# Fitting a nanobody to an archaeal nucleotide triphosphatase

How does a binder grip a surface that mixes small residues, greasy side chains and charges of both signs? Hydrophobic groups need covering, while polar groups need new partners to replace the water they lose. That was the problem posed by a helix and its neighbouring loops and strands on a probable inosine/xanthosine triphosphatase from Archaea.

Target sequence: MEVAVGSENPVKVNAAGAVFKKAFPTADVSVFGVSVQSGVPEQPLEADVAHGARNRALAAIGARGSDYGVGIEAGIIFEPHMNEHIDVQYCCVIDKTGHATWGIGPGFCYPPEVLRQVNDGRTVGEAMSDISQENRIGSRGGAIGYLSKGLMDRIALTEQAVTMALIPRIRSELYSAAPKRRATC

Starting nanobody: QVQLVESGGGSVQAGGSLRLSCAASGVTDSIFFMGWFRQAPGKQREFVAAIFIEGGNTYYADSVKGRFTITRDNAKNTMYLQMDSLKPEDTAVYYCNANAPEGESRSDSYWGQGTQVTVSS

Backbone model:
Amino acid sequence: MEVAVGSENPVKVNAAGAVFKKAFPTADVSVFGVSVQSGVPEQPLEADVAHGARNRALAAIGARGSDYGVGIEAGIIFEPHMNEHIDVQYCCVIDKTGHATWGIGPGFCYPPEVLRQVNDGRTVGEAMSDISQENRIGSRGGAIGYLSKGLMDRIALTEQAVTMALIPRIRSELYSAAPKRRATC
Amino acid sequence: QVQLVESGGGSVQAGGSLRLSCAASGVTDSIFFMGWFRQAPGKQREFVAAIFIEGGNTYYADSVKGRFTITRDNAKNTMYLQMDSLKPEDTAVYYCNANAPEGESRSDSYWGQGTQVTVSS
């Protein structure tokens, strides 16, 4: 089983690898990153988060011809019922039949100053570096590691998004039922 | 083992149309994916459109959705990209891509030589 991740970011590649190996423990899983264009801004907002994840998955499977293409994109969405802007990670997994499965990882709210700087055209990583006065916030635990005081890190957060995207494949017997009118999630 | 030949590139004014073709030859009966990628000068190659042979699912980059249409001729192993409402930002070299099995458990990716599309403002 070969899995292409549409990023060379070690957090994304390692998270996908860990989850695929756990999800398919009898398979010989090989996971690697592919440098791709997401087709979205560096700090994705709203629909661009999902578009970036899908574009990365398609570019990865197209560039390598793997069994799976995986796209992971983090960004900010507005949740109107909460009246809050939420960090989310979207994960898209595409197989050789072109079937896509999706997951959304846990979301959290940013401090207002982070959101203000993002509105001014900065990334979350840049804004968090200013607030935390740490030069390595984006390369270690990320914003979640700092804001949660270590209760959660970016790797764990990313693994949850991948896990969600794999649920229909882990229990494929339940999701592939015979009637042609049954759709995936 | 799979050869891909693109055609249909050229120059057109903004708002115009072009149709790209990609003919696959060689060991083609196991191709499961065909797609178009493009590369503008100084940029990485980016995904444009794809068709999955089983099931016929199609996908588009958001920048081309609604303007570009990918189709496949079942009889000829030929893929087409109809490009309508062309914009100057569509200017790039367009590459045909196909994926087929390498042996029983692996897939391999094949690329055409590329065809230039130039859209004048």
């Amino acid at each position: 089983m070969e899995v292409a991740v549409g990023s060379e970011n070690p957090v994304k590649v390692n998270a996908a690898g860990a989850v695929f190996k756990k999800a398919f423990p009898t398979a010989d899983v090989s996971v690697f990153g592919v440098s791709v264009q997401s087709g979205v801004p560096e700090q994705p907002l709203e629909a661009d988060v999902a578009h970036g994840a899908r574009n990365r998955a398609l570019a990865a499977i197209g560039a390598r011809g793997s069994d799976y293409g995986v796209g992971i994109e983090a960004g900010i969405i507005f949740e109107p019922h909460m009246n809050e802007h939420i960090d989310v990670q979207y994960c898209c997994v595409i197989d050789k039949t072109g079937h896509a499965t999706w997951g959304i990882g846990p979301g959290f709210c940013y401090p207002p100053e982070v959101l203000r700087q993002v509105n001014d055209g900065r990334t979350v990583g840049e804004a968090m570096s200013d607030i935390s006065q740490e030069n390595r916030i984006g390369s270690r635990g990320g914003a979640i590691g700092y804001l949660s005081k270590g209760l959660m890190d970016r790797i764990a957060l990313t693994e949850q998004a991948v896990t969600m995207a794999l649920i229909p494949r882990i229990r494929s017997e339940l999701y592939s039922a015979a009637p042609k009118r049954r759709a995936t999630c | 083992q799979v050869q891909l030949v693109e055609s249909g590139g050229g120059s057109v004014q903004a708002g115009g149309s072009l149709r790209l073709s990609c003919a696959a030859s060689g060991v083609t009966d196991s191709i499961f994916f065909m797609g178009w990628f493009r590369q503008a000068p100084g940029k990485q190659r980016e995904f444009v459109a794809a068709i999955f042979i089983e099931g016929g699912n199609t996908y588009y980059a958001d920048s081309v959705k609604g303007r570009f249409t990918i189709t496949r001729d079942n009889a000829k192993n030929t893929m087409y990209l109809q490009m309508d409402s062309l914009k100057p930002e569509d200017t790039a070299v367009y590459y045909c891509n196909a994926n087929a099995p390498e042996g029983e458990s692996r897939s391999d990716s094949y690329w055409g030589q590329g065809t230039q599309v130039t859209v004048s403002s």

Numbering runs sequentially along each chain, without an antibody scheme. Every structure and binding effect here was computed, not measured. Each candidate was built on the working design, the best one so far, and compared with it.

## 1. Phe32Tyr/Asn99Asp

The Phe32Tyr/Asn99Asp change was predicted to hurt binding. In the binder, Phe32 of CDR1 had rested against target Lys96, while Asn99 of CDR3 hydrogen-bonded to the backbone of target Ile61. Aspartate cannot donate a hydrogen bond as asparagine does, which may have mattered. But the candidate had no reliable bound structure, and neither substitution could be blamed alone.

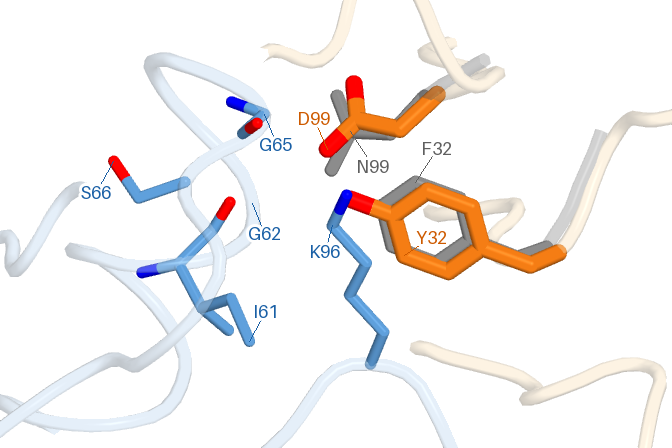
Phe32Tyr/Asn99Asp near target Ile61, Gly65 and Lys96, with old side chains gray, new ones orange and target residues blue. Dashes in these pictures mark polar contacts in a single prediction; the text follows the consensus of the predictions, so the two can differ.

## 2. Phe52Leu/Ser107Thr

I read Phe52Leu/Ser107Thr as a predicted loss for binding. The binder's Phe52, in CDR2, had nestled among target Leu58, Ile61, Ile94, Lys96, Thr97 and Gly98, whereas Ser107 in CDR3 only grazed target Arg64. Losing the ring seemed the likelier cause, though the substitutions came together and their docking was uncertain.

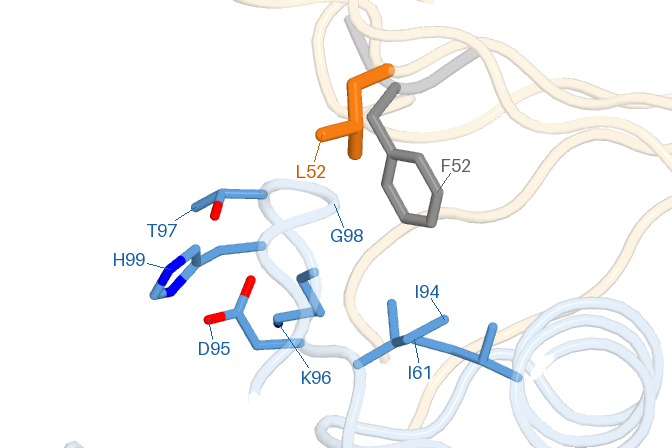
Phe52Leu, overlaid on the earlier pose, beside target Ile61, Ile94 and Lys96.

## 3. Phe33Tyr/Asn99Glu

Set against the working design, Phe33Tyr/Asn99Glu was computed to bind less well. The binder's Phe33 had lain over target Gly62, where an added hydroxyl might lack room or a partner. Glutamate, like aspartate, removed the hydrogen-bond donor at binder position 99. With no dependable complex, either explanation remained possible.

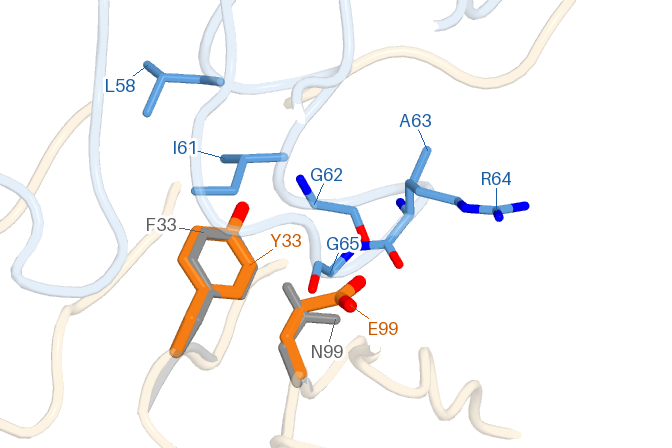
Phe33Tyr/Asn99Glu, overlaid on the earlier pose, near target Ile61, Gly62 and Gly65.

## 4. Phe52Tyr/Glu54Leu

The expected effect of Phe52Tyr/Glu54Leu on affinity was detrimental. Tyrosine kept the ring at binder position 52 but may have pushed a hydroxyl into largely nonpolar surroundings. The binder's Glu54 had only brushed target Thr97. No clear binding mode emerged to separate the two effects, and the starting nanobody remained the working design.

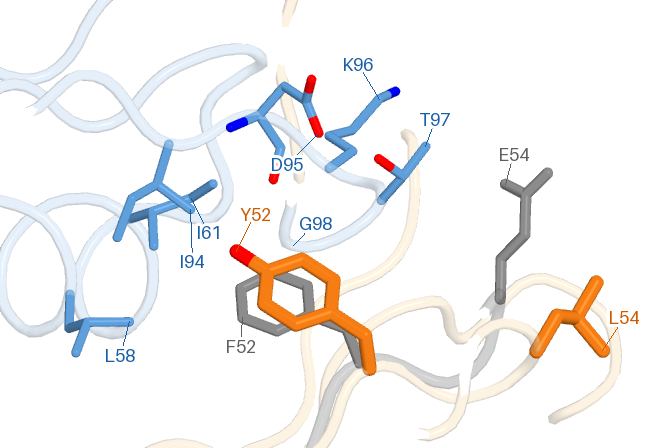
Phe52Tyr/Glu54Leu, overlaid on the earlier pose, near target Leu58, Ile61 and Thr97.

## 5. Glu102Arg

Glu102Arg came out as strongly favorable for predicted binding. Neither side chain at this CDR3 position touched the target consistently, so direct contacts did not explain the gain. Elsewhere, binder Glu54 settled against target Thr97, binder Tyr59 against target Arg54, and binder Trp111 against target Ala63. Reversing the charge may have altered the loop's shape or the overall electrostatics. Arg102 was carried forward.

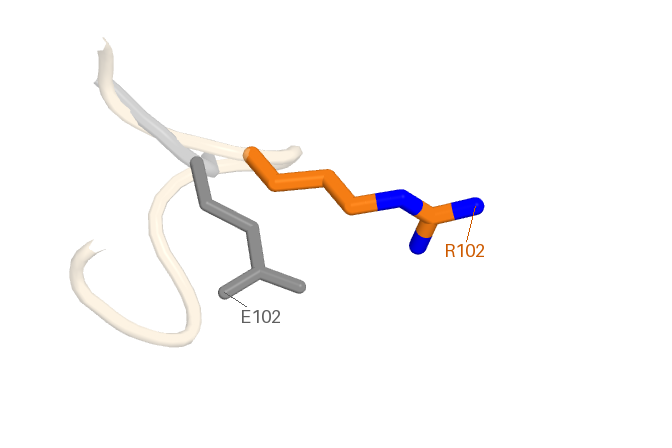
Glu102Arg, with no target residue close enough to be drawn.

## 6. Asn57Gln/Asn99Asp

Applied to this binder, Asn57Gln/Asn99Asp was predicted to be highly detrimental. Both asparagines had hydrogen-bonded to the target's backbone, Asn57 of CDR2 at Gly98 and Asn99 at Ile61 and Gly62. Such bonds demand precise geometry, so either a longer amide or a carboxylate could have spoiled them. The candidate could not be placed reliably and was dropped.

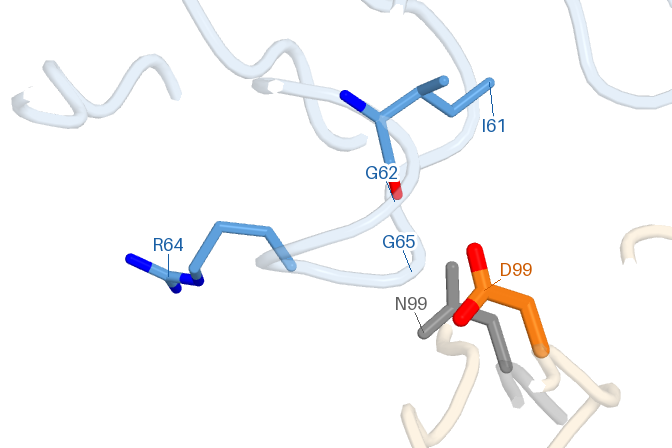
Asn99Asp beside target Ile61, Gly62, Arg64 and Gly65.

## 7. Gly55Ser/Ser107Gln

The Gly55Ser/Ser107Gln change was predicted to help binding greatly. In CDR2, Gly55 had hardly reached target Thr97, but serine hydrogen-bonded to its backbone. In CDR3, Ser107 had leaned on target Gly65, whereas glutamine stretched along Gly65, Ser66 and Asp67 and hydrogen-bonded to Asp67. Its own backbone also bonded to target Glu2 and Arg64.

Binder Phe37 gained contact with target Ala63, while binder Ser109 lost a hydrogen bond there and binder Phe32 left target Gly65. The new polar pairings probably outweighed those losses, though the credit could not be divided. Both substitutions joined the working design.

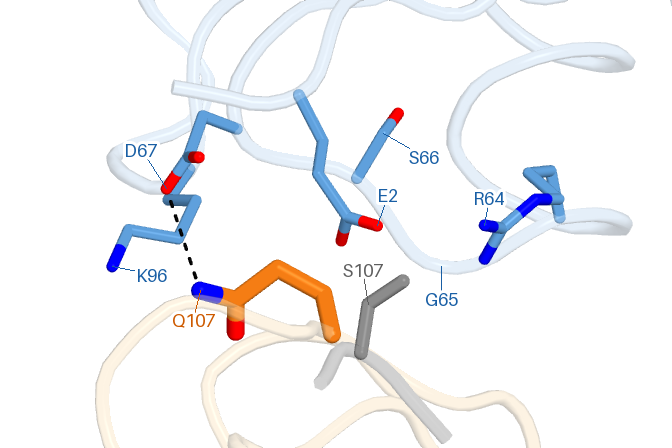
Ser107Gln among target Glu2, Arg64, Gly65, Ser66 and Asp67.

## 8. Phe52Asp

As I see it, Phe52Asp was a heavy loss for predicted binding. Made alone, it isolated the binder ring that had covered target Leu58, Ile61 and Ile94. A short carboxylate would leave that hydrophobic patch poorly filled and be costly to bury. No trustworthy complex was obtained.

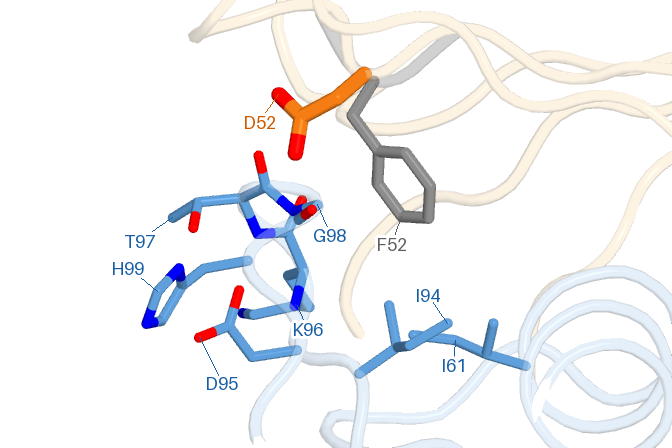
Phe52Asp, overlaid on the earlier pose, beside target Ile61, Ile94 and Lys96.

## 9. Phe32Trp/Gln107Asn

Compared with the working design, Phe32Trp/Gln107Asn was modelled as the better binder. Where Phe32 had touched only target Lys96, the broader indole also covered Ile61, Gly65 and Ser66. The shorter amide at binder position 107 gave up the backbone bond to target Arg64 but kept those to Glu2 and Asp67. It added side-chain hydrogen bonds to target Glu2, Lys96 and the backbone of Gly65. Either substitution could have contributed, and both were kept.

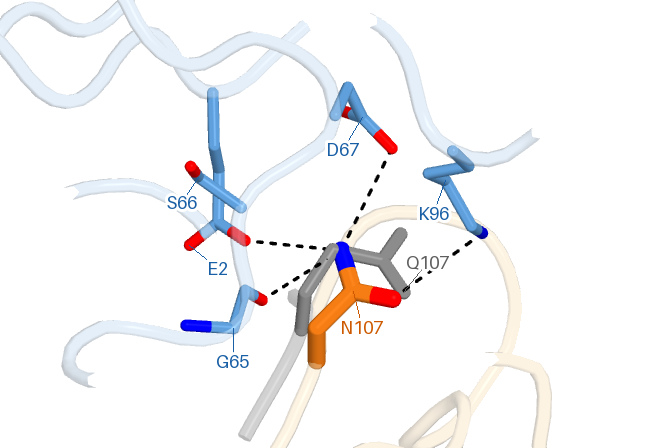
Gln107Asn among target Glu2, Gly65, Ser66, Asp67 and Lys96.

## 10. Phe52Ile

The expected effect of Phe52Ile on affinity was severely detrimental, and its position on the target was unresolved. Isoleucine preserved the binder's hydrophobicity here, so greasiness alone was apparently insufficient. Together with the leucine, tyrosine and aspartate candidates, this suggested that the patch around target Ile61 and Ile94 suited a flat ring without a polar tip.

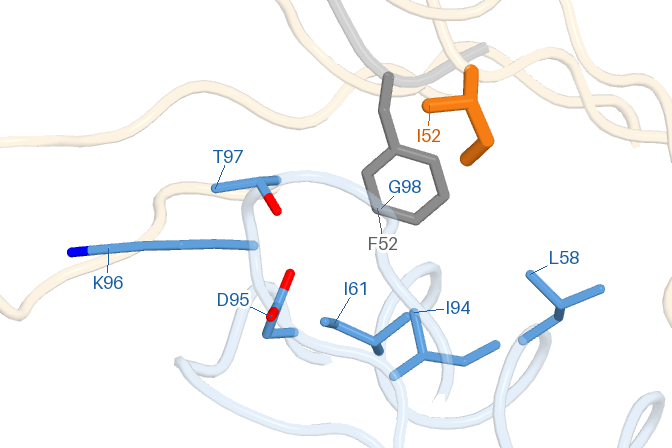
Phe52Ile beside target Leu58, Ile61, Ile94 and Lys96.

## 11. Arg106Tyr/Ser109Trp

Arg106Tyr/Ser109Trp registered as very unfavorable for predicted binding. Both CDR3 residues had made only glancing contact, Arg106 with target Glu2 and Ser109 with target Gly62, Ala63 and Arg64. Light contact need not mean spare room, and the bulky rings may have crowded the helix or reshaped the loop. There was no convincing complex in which to check.

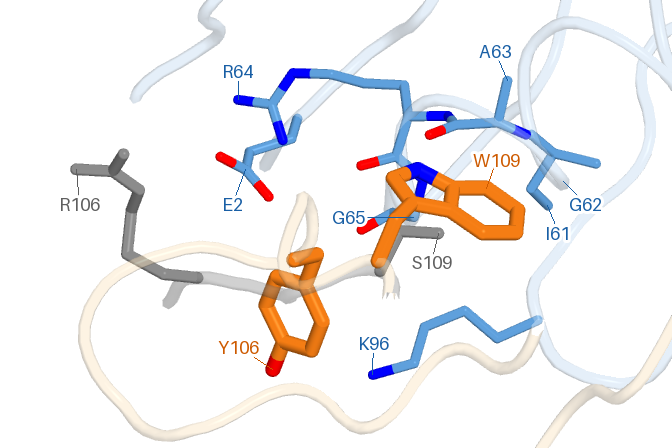
Arg106Tyr/Ser109Trp, overlaid on the earlier pose, near target Glu2, Gly62, Ala63 and Arg64.

## 12. Tyr59Pro/Asn107His

In this binder, Tyr59Pro/Asn107His was predicted to be roughly neutral. Proline in CDR2 still touched target Leu58 but lost tyrosine's packing and hydrogen bond at Gly98. Histidine lay along target Gly65, Ser66, Asp67 and Lys96, keeping only the hydrogen bond to Asp67. Other contacts were lost too, including binder Phe52 with target Ile94, while binder Ser55 gained packing on target Thr97. The contacts did not readily explain the tie, and the working design stayed unchanged.

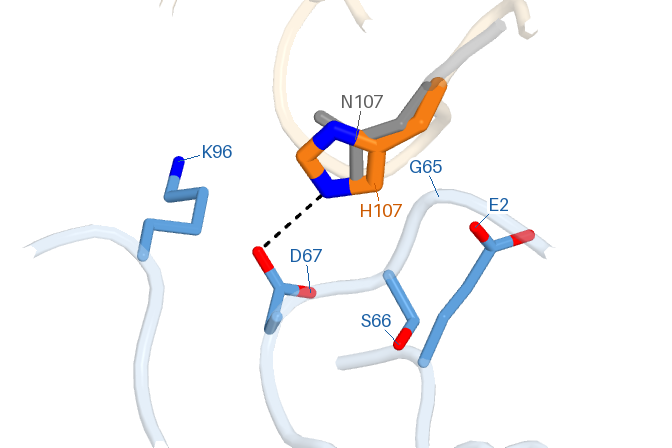
Asn107His among target Glu2, Gly65, Ser66, Asp67 and Lys96.

## 13. Trp32Asp/Asn107Arg

The Trp32Asp/Asn107Arg change was predicted to hurt binding badly. Aspartate formed a salt bridge with target Lys96 but abandoned Ile61, Gly65 and Ser66. Arginine, perhaps too long for the niche, lost asparagine's hydrogen bonds and merely skimmed target Gly65. Binder Phe37 and Phe52 also lost touch with target Ala63 and Ile61, respectively. The new charge pair apparently could not repay all this.

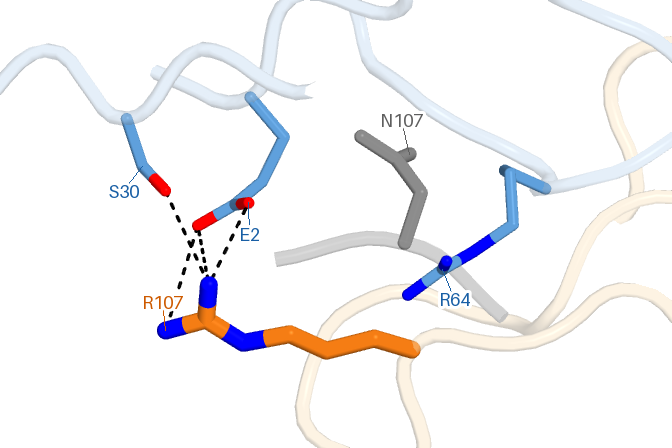
Asn107Arg, with the old binder overlaid on the new pose, near target Glu2, Ser30 and Arg64.

## 14. Trp32Gln

To my eye, Trp32Gln was a major predicted loss for binding. Glutamine kept only the contact with target Lys96. Binder Asn99 and Ser109 gained hydrogen bonds to the target backbone, but binder Phe37 and Phe47 lost packing on the helix, and binder Asn107 lost its backbone bond to target Glu2. This lone substitution suggested that the indole both covered surface and helped seat the rest of the interface.

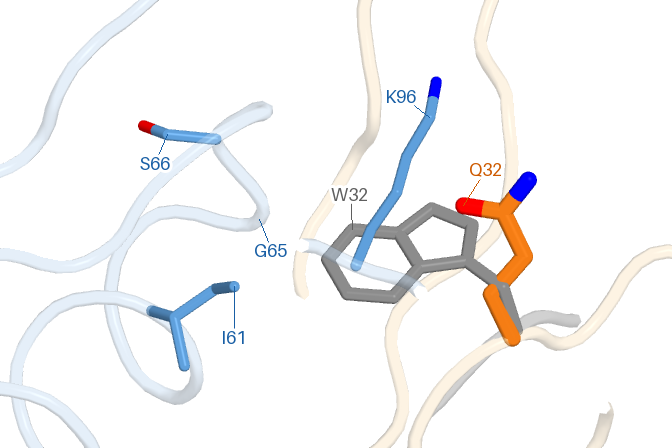
Trp32Gln beside target Ile61, Gly65, Ser66 and Lys96.

## 15. Ser55Asp/Asn107Asp

Set beside the working design, Ser55Asp/Asn107Asp was computed to bind far more weakly. Binder Ser55 had hydrogen-bonded to the backbone of target Thr97, and binder Asn107 to partners including target Glu2 and Asp67. Both substitutions removed donors, and Asp107 would have faced like charges. That reading was tentative, since the pair was tested together and no stable placement was found.

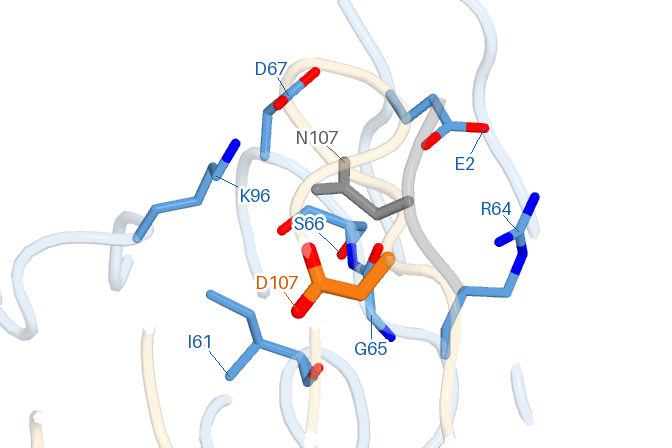
Asn107Asp, overlaid on the earlier pose, near target Glu2, Asp67 and Lys96.

## What this target wants from a binder

The best design was candidate 9, which differed from the start by Phe32Trp/Gly55Ser/Glu102Arg/Ser107Asn. It was predicted to bind far better than the starting nanobody, with a confidently modelled interface.

Final sequence: QVQLVESGGGSVQAGGSLRLSCAASGVTDSIWFMGWFRQAPGKQREFVAAIFIESGNTYYADSVKGRFTITRDNAKNTMYLQMDSLKPEDTAVYYCNANAPRGESRNDSYWGQGTQVTVSS

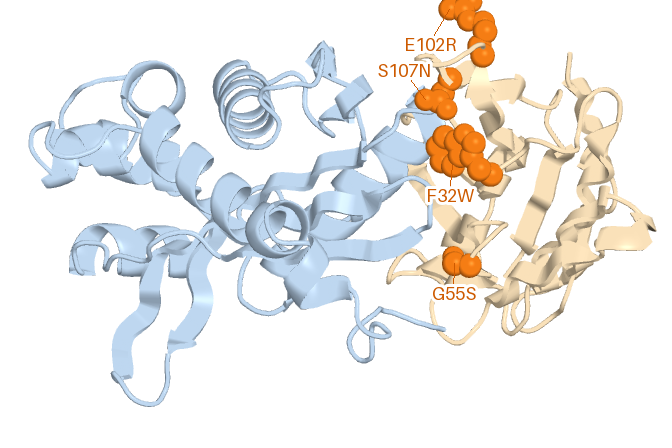
The whole final complex, with the target pale blue, the binder pale orange and side chains that differ from the start as orange spheres.

The predictions favored aromatic anchors on the binder: phenylalanine at 52, over target Leu58, Ile61 and Ile94, and tryptophan at 32, spanning target Ile61 to Lys96. Binder Phe33, Phe37 and Phe47 lined the helix, and binder Asp62 formed a salt bridge with target Arg54, though none of these was tested alone.

Around the anchors, the predictions favored neutral hydrogen-bond donors. Binder Ser55, Asn57 and Asn99 engaged the target's backbone, while Asn107 fitted among target Glu2, Asp67 and Lys96, where histidine was tolerated in one pairing. Arginine was strongly preferred to glutamate at binder position 102, despite lacking a steady contact.

The clearest things to avoid were replacing Phe52 and trading Trp32 for a smaller polar residue. On evidence from paired substitutions only, the predictions also disfavored acids at binder positions 55, 99 and 107, arginine at 107, and bulky rings at 106 and 109.